The target is a DUF7674 domain-containing protein.

Target sequence: MFPELTAKMAVHEDFMTTSKMEVFAQATTNAIAEGQLTTASKYLSFIDNKLNTVSAQAYEYIDVYYVEHLFWRANKATCQHGWPLLSKQLQQLYMDFHGKAACD

Starting minibinder: QSEDEVPSVSVLYDALLELMILFAALVGKSTSEVRKVLAENLREVEEEMERYARRRARRLKRRRR

Computed backbone of the complex, before any changes:
Amino acid sequence: MFPELTAKMAVHEDFMTTSKMEVFAQATTNAIAEGQLTTASKYLSFIDNKLNTVSAQAYEYIDVYYVEHLFWRANKATCQHGWPLLSKQLQQLYMDFHGKAACD
Amino acid sequence: QSEDEVPSVSVLYDALLELMILFAALVGKSTSEVRKVLAENLREVEEEMERYARRRARRLKRRRR
């Protein structure tokens, strides 16, 4: 549970879940860029656990709107610091779409 | 081949419901009205599904950073 994200999520109506997923991905990337690596790890762990329990279509929504969006407009240092925080499942989803690790 | 086709409306609707529950859990909100909110906003939900269909079509392309 991450009440600090409430205001960022409230920008979108409750049913705009794919937009909220991209907000969450950007919040994760921003936490890494700001050196808040424990916070970023908690966000990534939340998503990683959800991927294990959701339906195939919800899995796809998370893949498309969260994982694909990770490191959007991030500088090289952010990508290098953030990449090791991703689980193997998240790293594989990222590489399946982007063709390479974020740190490459 | 079926992995390349857009899922049915009912499958997409159920997945959006799952995501609403996910975001309620994320920030510690109640999930009691989730189905009602989706049903009351069907036009906007259909627009979200259309955005998803366009994003899925672009998925074969690399995302720039």
């Amino acid at each position: 549970m991450f009440p600090e994200l409430t205001a960022k999520m409230a920008v979108h109506e409750d049913f705009m879940t794919t937009s909220k997923m991209e907000v969450f991905a950007q919040a994760t990337t921003n936490a890494i860029a700001e050196g808040q690596l424990t916070t970023a790890s908690k966000y990534l762990s939340f998503i990683d656990n959800k991927l294990n329990t959701v339906s195939a279509q919800a899995y796809e929504y998370i893949d498309v709107y969260y994982v694909e969006h990770l490191f959007w407009r991030a500088n090289k240092a952010t990508c290098q610091h953030g990449w090791p925080l991703l689980s193997k499942q998240l790293q594989q989803l990222y590489m399946d779409f982007h063709g390479k690790a974020a740190c490459d | 081949q079926s992995e390349d086709e857009v899922p049915s409306v009912s499958v997409l609707y159920d997945a959006l419901l799952e995501l609403m529950i996910l975001f309620a859990a994320l920030v510690g909100k109640s999930t009691s009205e989730v189905r009602k909110v989706l049903a009351e906003n069907l036009r906007e939900v259909e627009e979200e599904m259309e955005r998803y269909a366009r994003r899925r079509a672009r998925r074969l392309k690399r995302r720039r950073r």

All structures and changes in binding described here are computed predictions, and none has been confirmed by measurement.

## Mutant 1: L19F

Predicted binding to the target after L19F is sharply reduced. In the starting design, L19 sits on the binder's first helix, nestled among target T17, M21, Y61 and I62. The mutant cannot be placed reliably on the target, so there are no new contacts to read, but a rigid aromatic ring may simply not fit this site. The starting design remains the current lead.

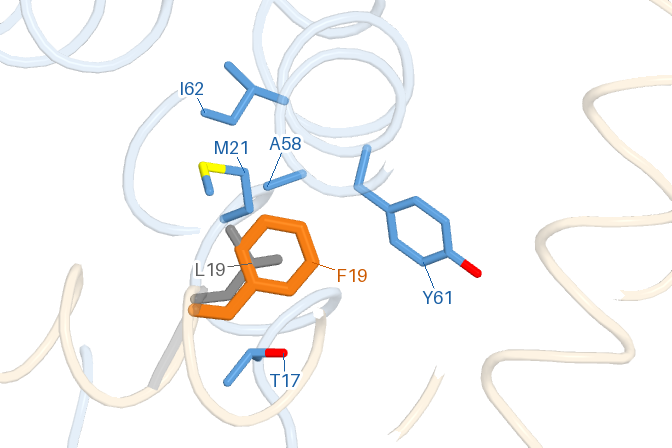
L19F, with the old side chain in gray, the new one in orange, and target T17, M21, A58, Y61 and I62 in blue. Throughout, dashed lines are the polar contacts of just the one model drawn; the text goes by what most predictions agree on, which may be fewer bonds.

## Mutant 2: V37A

Relative to the current lead, V37A is predicted to disfavor complex formation. V37, on the binder's second helix, only grazes target D14 and F15, while alanine rests against D14 alone. Elsewhere, binder A15 and L22 lose target Y61 and M21, respectively. The smaller side chain may let the helices settle differently, at the expense of hydrophobic packing. Valine stays.

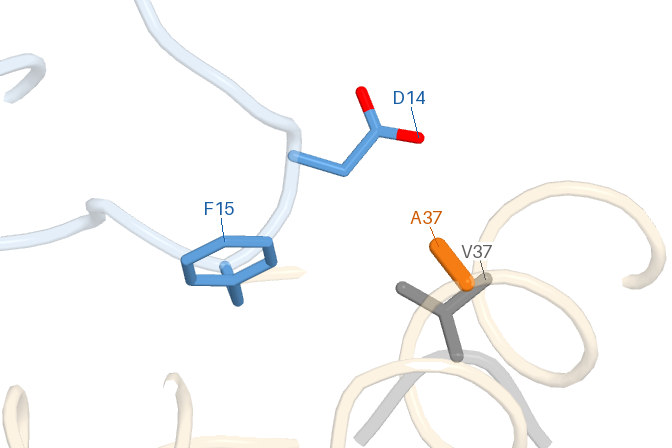
V37A beside target D14 and F15.

## Mutant 3: R55F

The modelled interface for R55F is about as good as that of the current lead. On the second helix, R55 forms a salt bridge with target E22, hydrogen-bonds to the backbone of target V64, and lies against V64 and Y65. Phenylalanine keeps only the packing. Its larger nonpolar face may offset the lost polar bonds, but the mutation is not kept.

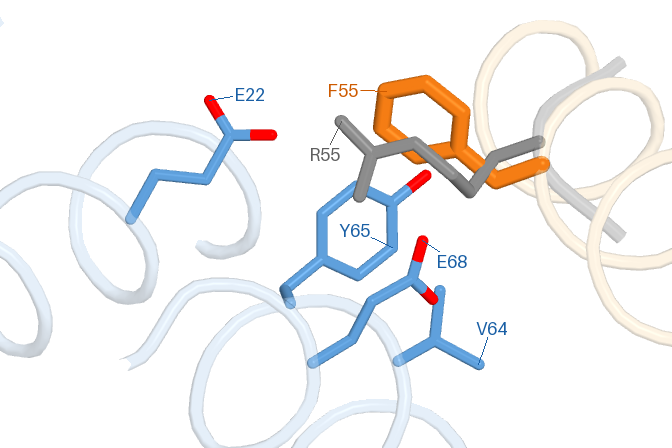
R55F with target E22, V64, Y65 and E68.

## Mutant 4: F23L and V27L

For F23L and V27L together, the predicted effect on binding is favorable. Both lie toward the end of the first helix. L23 keeps the phenylalanine's contacts with target M9, T17, K20 and M21. Where V27 meets only target L5, the longer L27 also reaches T6 and M9, and binder L26 picks up M9 too.

The leucines seem to cover this largely hydrophobic patch more fully, though neither mutation can be credited alone. The double mutant becomes the current lead.

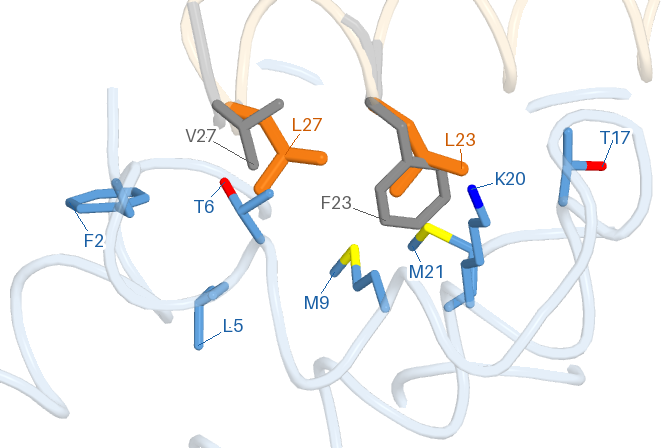
F23L and V27L among target F2, L5, T6, M9, T17, K20 and M21.

## Mutant 5: V11A

Consider V11A: relative to the current lead, predicted affinity is lowered. V11, early in the first helix, leans on target Q57, which alanine hardly reaches. Even a polar residue such as glutamine offers methylene groups to pack against, and valine's two methyls probably make use of them. The mutation is dropped.

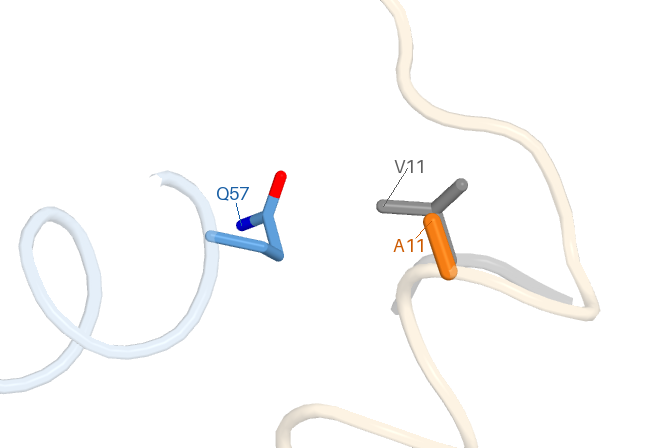
V11A next to target Q57.

## Mutant 6: L16Y

The computed binding outcome for L16Y, compared with the current lead, is a wash. L16, on the first helix, contacts target Y61. Tyrosine instead lies against target F15 and T17 and hydrogen-bonds to the backbone of both. This looks like an even trade of one contact for others, and leucine is retained.

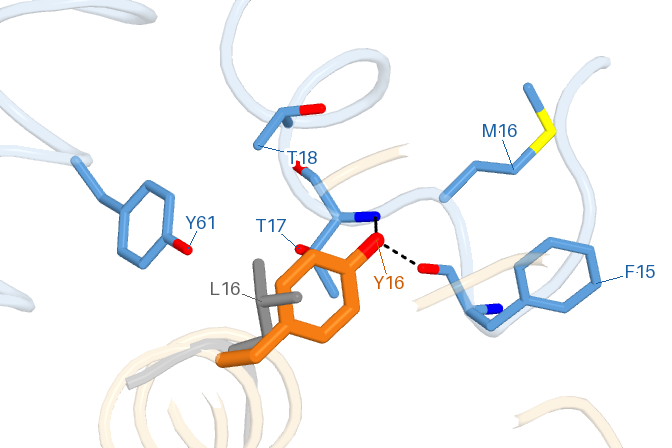
L16Y with target F15, M16, T17, T18 and Y61.

## Mutant 7: R51K

Binding after R51K is predicted to improve. R51, on the second helix, just brushes target Y65, and lysine has no persistent contact with the target. The only other change is that binder M20 loses target D14, so the contacts do not explain the gain. R51K joins F23L and V27L in the current lead.

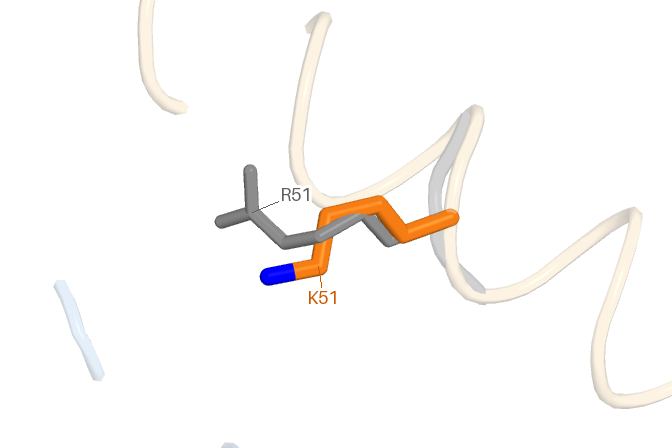
R51K, with no target residue near enough to be drawn.

## Mutant 8: L16Y

Relative to the current lead, which now carries K51, L16Y seems to disfavor complex formation in the model. Tyrosine again exchanges target Y61 for packing and backbone hydrogen bonds at F15 and T17, this time with a further bond to T17. Binder R56 also gains a salt bridge with target E60.

In neither background do the added polar bonds bring a gain, perhaps because polar groups must shed water to form them. Why the mutation fares worse here is unclear, and it is not kept.

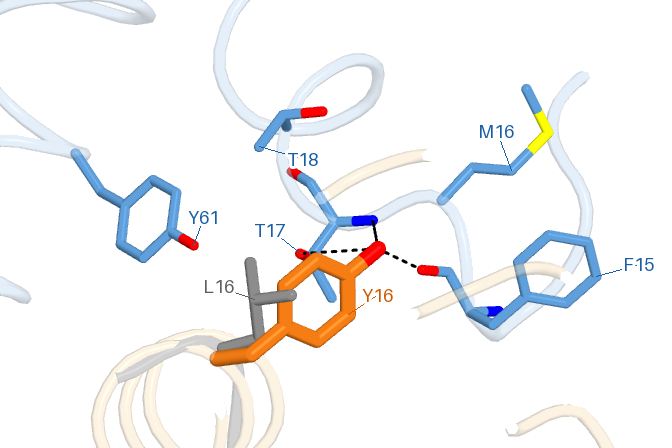
L16Y alongside target F15, M16, T17, T18 and Y61.

## Mutant 9: L19I and V37I

The modelled interface for L19I with V37I is likely far worse than that of the current lead. I19 keeps target T17, Y61 and I62 and adds M21 and A58, while I37 keeps target D14 but loses F15. Nearby, binder A15 comes off target A58 and Y61, and binder L12 off target Q57. The first helix may be sitting less well, but this pair alone cannot show which mutation is responsible. Both are dropped.

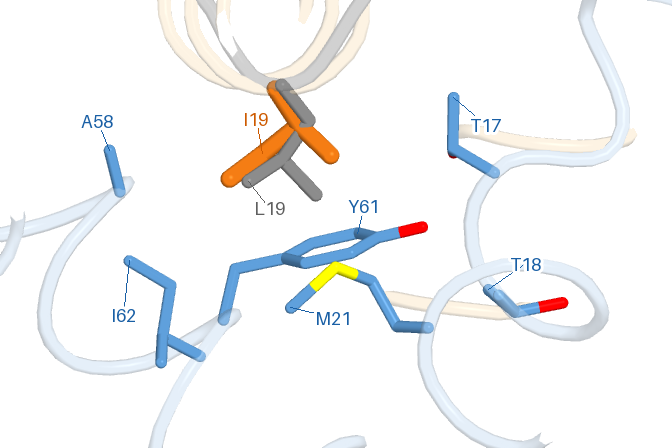
L19I among target T17, T18, M21, A58, Y61 and I62.

## Mutant 10: D14T

For the binder's D14T, the predicted effect on binding is strongly unfavorable. Neither residue at this first-helix position holds a lasting contact with the target. Yet binder L16 loses target Y61, and binder E48 and Y52 lose their hydrogen bonds to target T18 and Q57. The effect is presumably indirect, possibly because β-branched threonine is poorly suited to this helix. Aspartate stays.

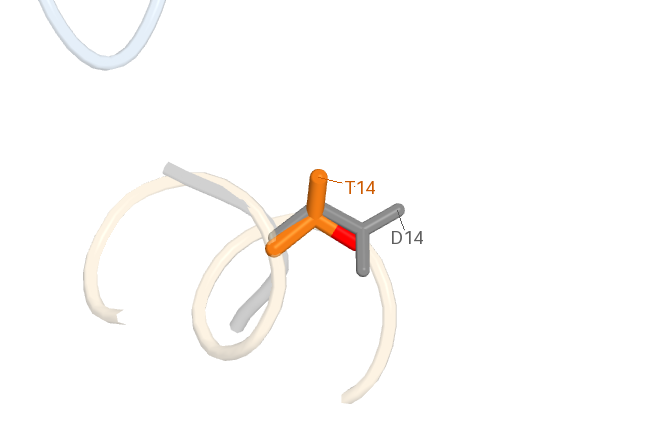
Binder D14T, with no target residue close enough to show.

## Mutant 11: L19I

Take L19I on its own: predicted affinity falls far below that of the current lead. Isoleucine again adds target M21 and A58 to leucine's contacts, while binder A15 loses target A58 and Y61, and binder L16 loses Y61 as well.

This mutation is therefore enough for a large loss without V37I. The two side chains are the same size, which points to shape: branching next to the backbone may keep the preceding helical turn from seating. Leucine is retained.

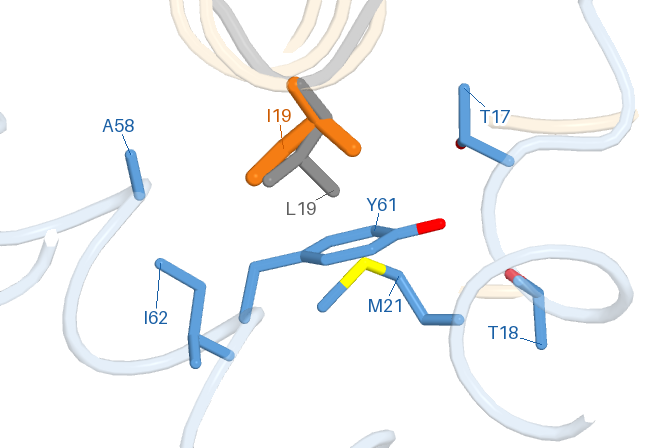
L19I with target T17, T18, M21, A58, Y61 and I62.

## Mutant 12: Y52F

Against the current lead, the expected binding outcome for Y52F is a loss. Y52, on the second helix, lies against target Q57, E60, Y61 and Y65 and hydrogen-bonds to Q57. Phenylalanine keeps the last three and adds target V64, but lets go of Q57 entirely. The hydroxyl appears to be worth more than the new packing, so tyrosine stays.

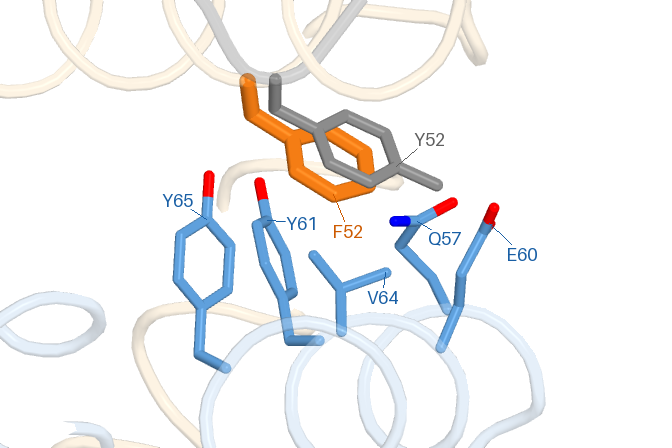
Y52F among target Q57, E60, Y61, V64 and Y65.

## Mutant 13: M49W

Predicted binding after M49W is greatly reduced. At this second-helix position, methionine and tryptophan alike only skim target Y61, and the one contact lost is between binder A15 and target A58. That hardly explains so large a drop, although the bulky indole might disturb how the binder's helices fit together. The mutation is discarded.

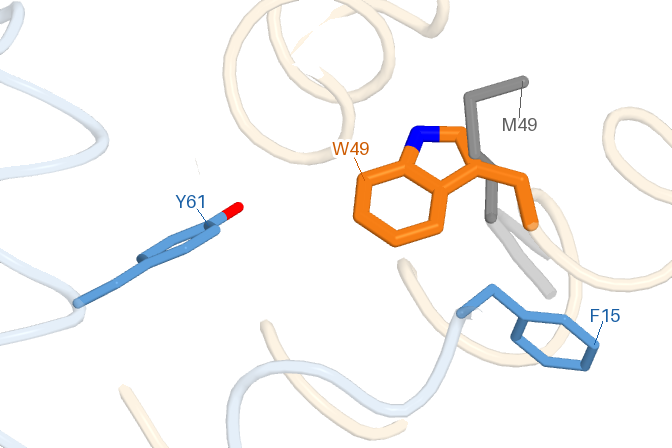
M49W near target F15 and Y61, with the old binder laid onto the new pose.

## Mutant 14: E18K

Relative to the current lead, E18K is predicted to strongly disfavor complex formation. E18, on the first helix, hydrogen-bonds to both the backbone and side chain of target S55 and rests against S55 and A58. The mutant has no trustworthy bound structure. Lysine reverses the charge and cannot accept hydrogen bonds, so it plausibly removes an anchor at the start of a target helix. Glutamate stays.

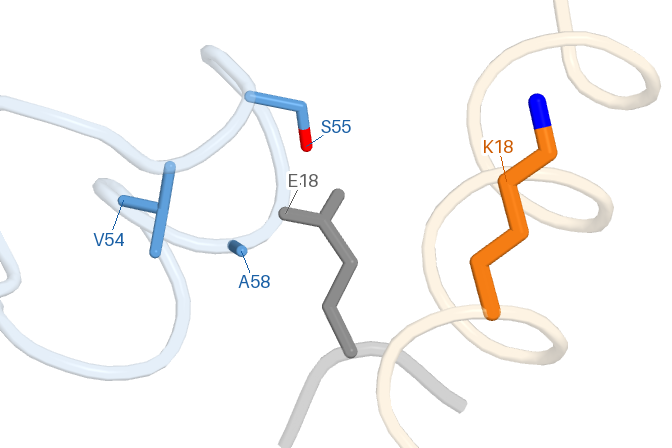
E18K near target V54, S55 and A58, with the mutant laid onto the earlier design's pose.

## Mutant 15: V11A and A25S

The computed interface for V11A with A25S is likely much poorer than that of the current lead. A11 again all but loses target Q57. On the same helix, A25 lightly touches target M1 and F46, and serine adds only a glancing contact with K50.

V11A was already unfavorable in an earlier background. A hydroxyl beside hydrophobic residues may add to the cost, but A25S is not tested alone. Neither is kept.

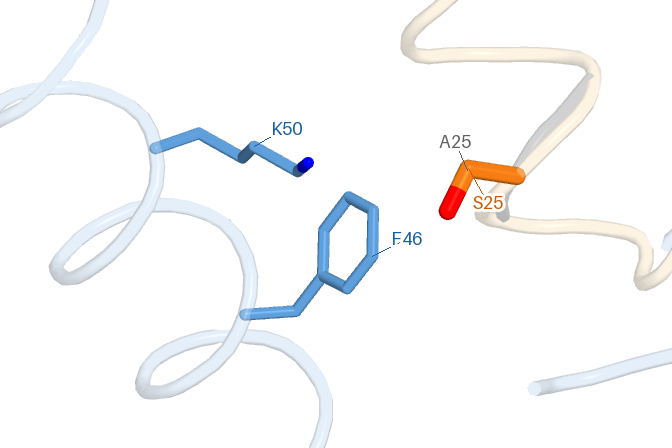
A25S beside target F46 and K50.

## Mutant 16: L19F

With L19F now tried in the current lead, the prediction for binding is again strongly unfavorable. This time the complex can be read: phenylalanine keeps target T17 and Y61 but loses I62. Binder A15 also parts from target A58 and Y61, and binder L12 from target Q57. As with isoleucine, a mismatch in shape seems to unseat the early part of the helix. Leucine remains.

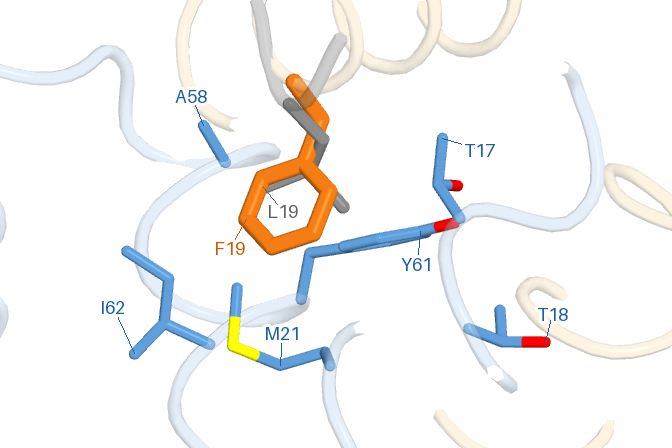
L19F among target T17, T18, M21, A58, Y61 and I62.

## Mutant 17: E48Q

Consider E48Q: predicted affinity is neither clearly raised nor lowered relative to the current lead. E48, on the second helix, hydrogen-bonds to target T18. Glutamine, which can donate as well as accept, keeps that bond, adds bonds to the backbone of target F15, T17 and T18, and touches M16. Binder V37 and Y52 meanwhile lose target D14 and Y65, which may cancel any benefit. The mutation is not carried forward.

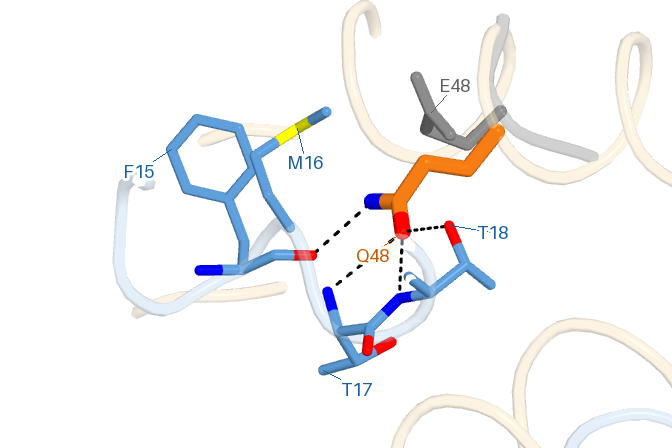
E48Q with target F15, M16, T17 and T18.

## Mutant 18: L26M

The predicted binding outcome for L26M, set against the current lead, is a loss. L26, near the end of the first helix, sits among target F2, M9, F24 and F46, and its backbone hydrogen-bonds to that of F2. Methionine preserves all of this except M9. Its flexible, unbranched chain probably fills the hydrophobic site less snugly, and leucine stays.

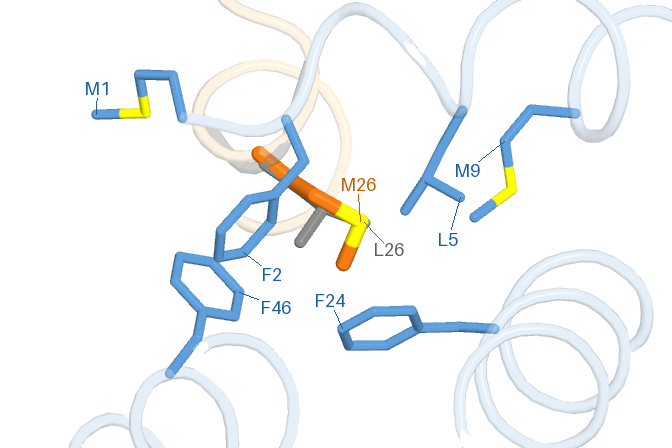
L26M among target M1, F2, L5, M9, F24 and F46.

## Mutant 19: E18Q and L19I

Modelled binding after E18Q with L19I is sharply reduced. Q18 keeps both hydrogen bonds to target S55 and the contact with A58, though it no longer packs against S55. I19 adds target M21, and binder A15 once more loses target Y61. Since L19I alone gives a large loss, the effect of E18Q cannot be separated out. Both are dropped.

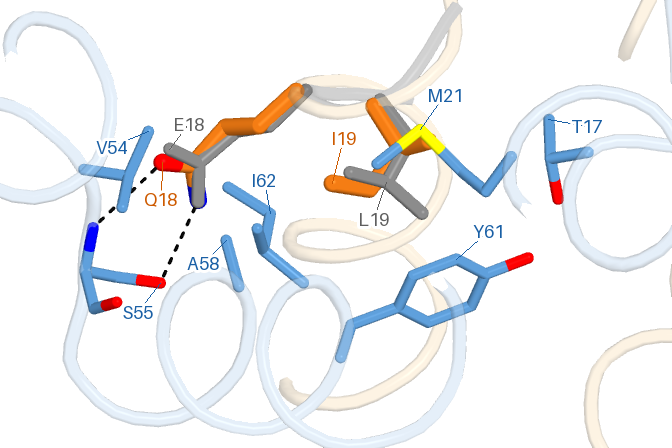
E18Q and L19I with target T17, M21, V54, S55, A58, Y61 and I62.

## The final design

The best design overall is mutant 7, which carries F23L, V27L and R51K. It is predicted to bind far better than the starting design, and its interface is modelled with confidence.

Final sequence: QSEDEVPSVSVLYDALLELMILLAALLGKSTSEVRKVLAENLREVEEEMEKYARRRARRLKRRRR

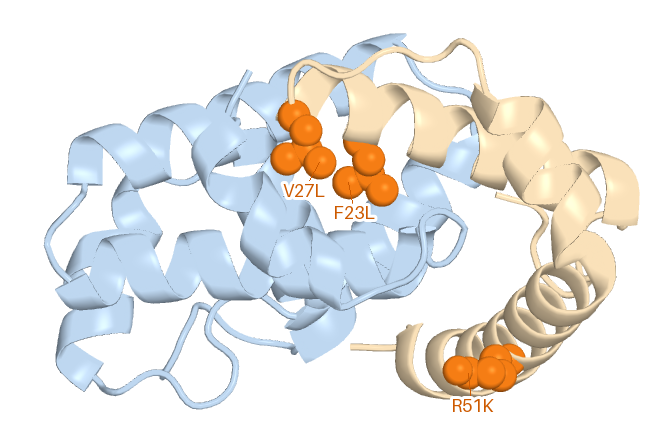
The whole final complex, with the target in pale blue, the binder in pale orange and the side chains that differ from the start as orange spheres.

## What this target wants

The predictions favor a stripe of leucines along the binder's first helix. Position 19, facing target T17, Y61 and I62, is especially sensitive to shape, with both isoleucine and phenylalanine faring far worse. Leucine is preferred to methionine at 26, and leucines at 23 and 27 are favored as a pair around target M9. Earlier in the helix, valine at 11 reaches target Q57 better than alanine, and tyrosine at 16 offers no advantage over leucine.

Around that stripe, the models favor a hydrogen-bond acceptor such as glutamate at 18 for target S55, and tyrosine at 52 for target Q57. Positions 48 and 55 are more forgiving, accepting glutamine and phenylalanine, respectively. Positions with little or no target contact matter too: lysine is favored at 51, for reasons the contacts do not reveal, and valine over alanine at 37.

The predictions argue against lysine at 18, threonine at 14 and tryptophan at 49. They also argue against choosing a side chain simply because it adds contacts, particularly when its neighbors lose their packing on target A58 and Y61.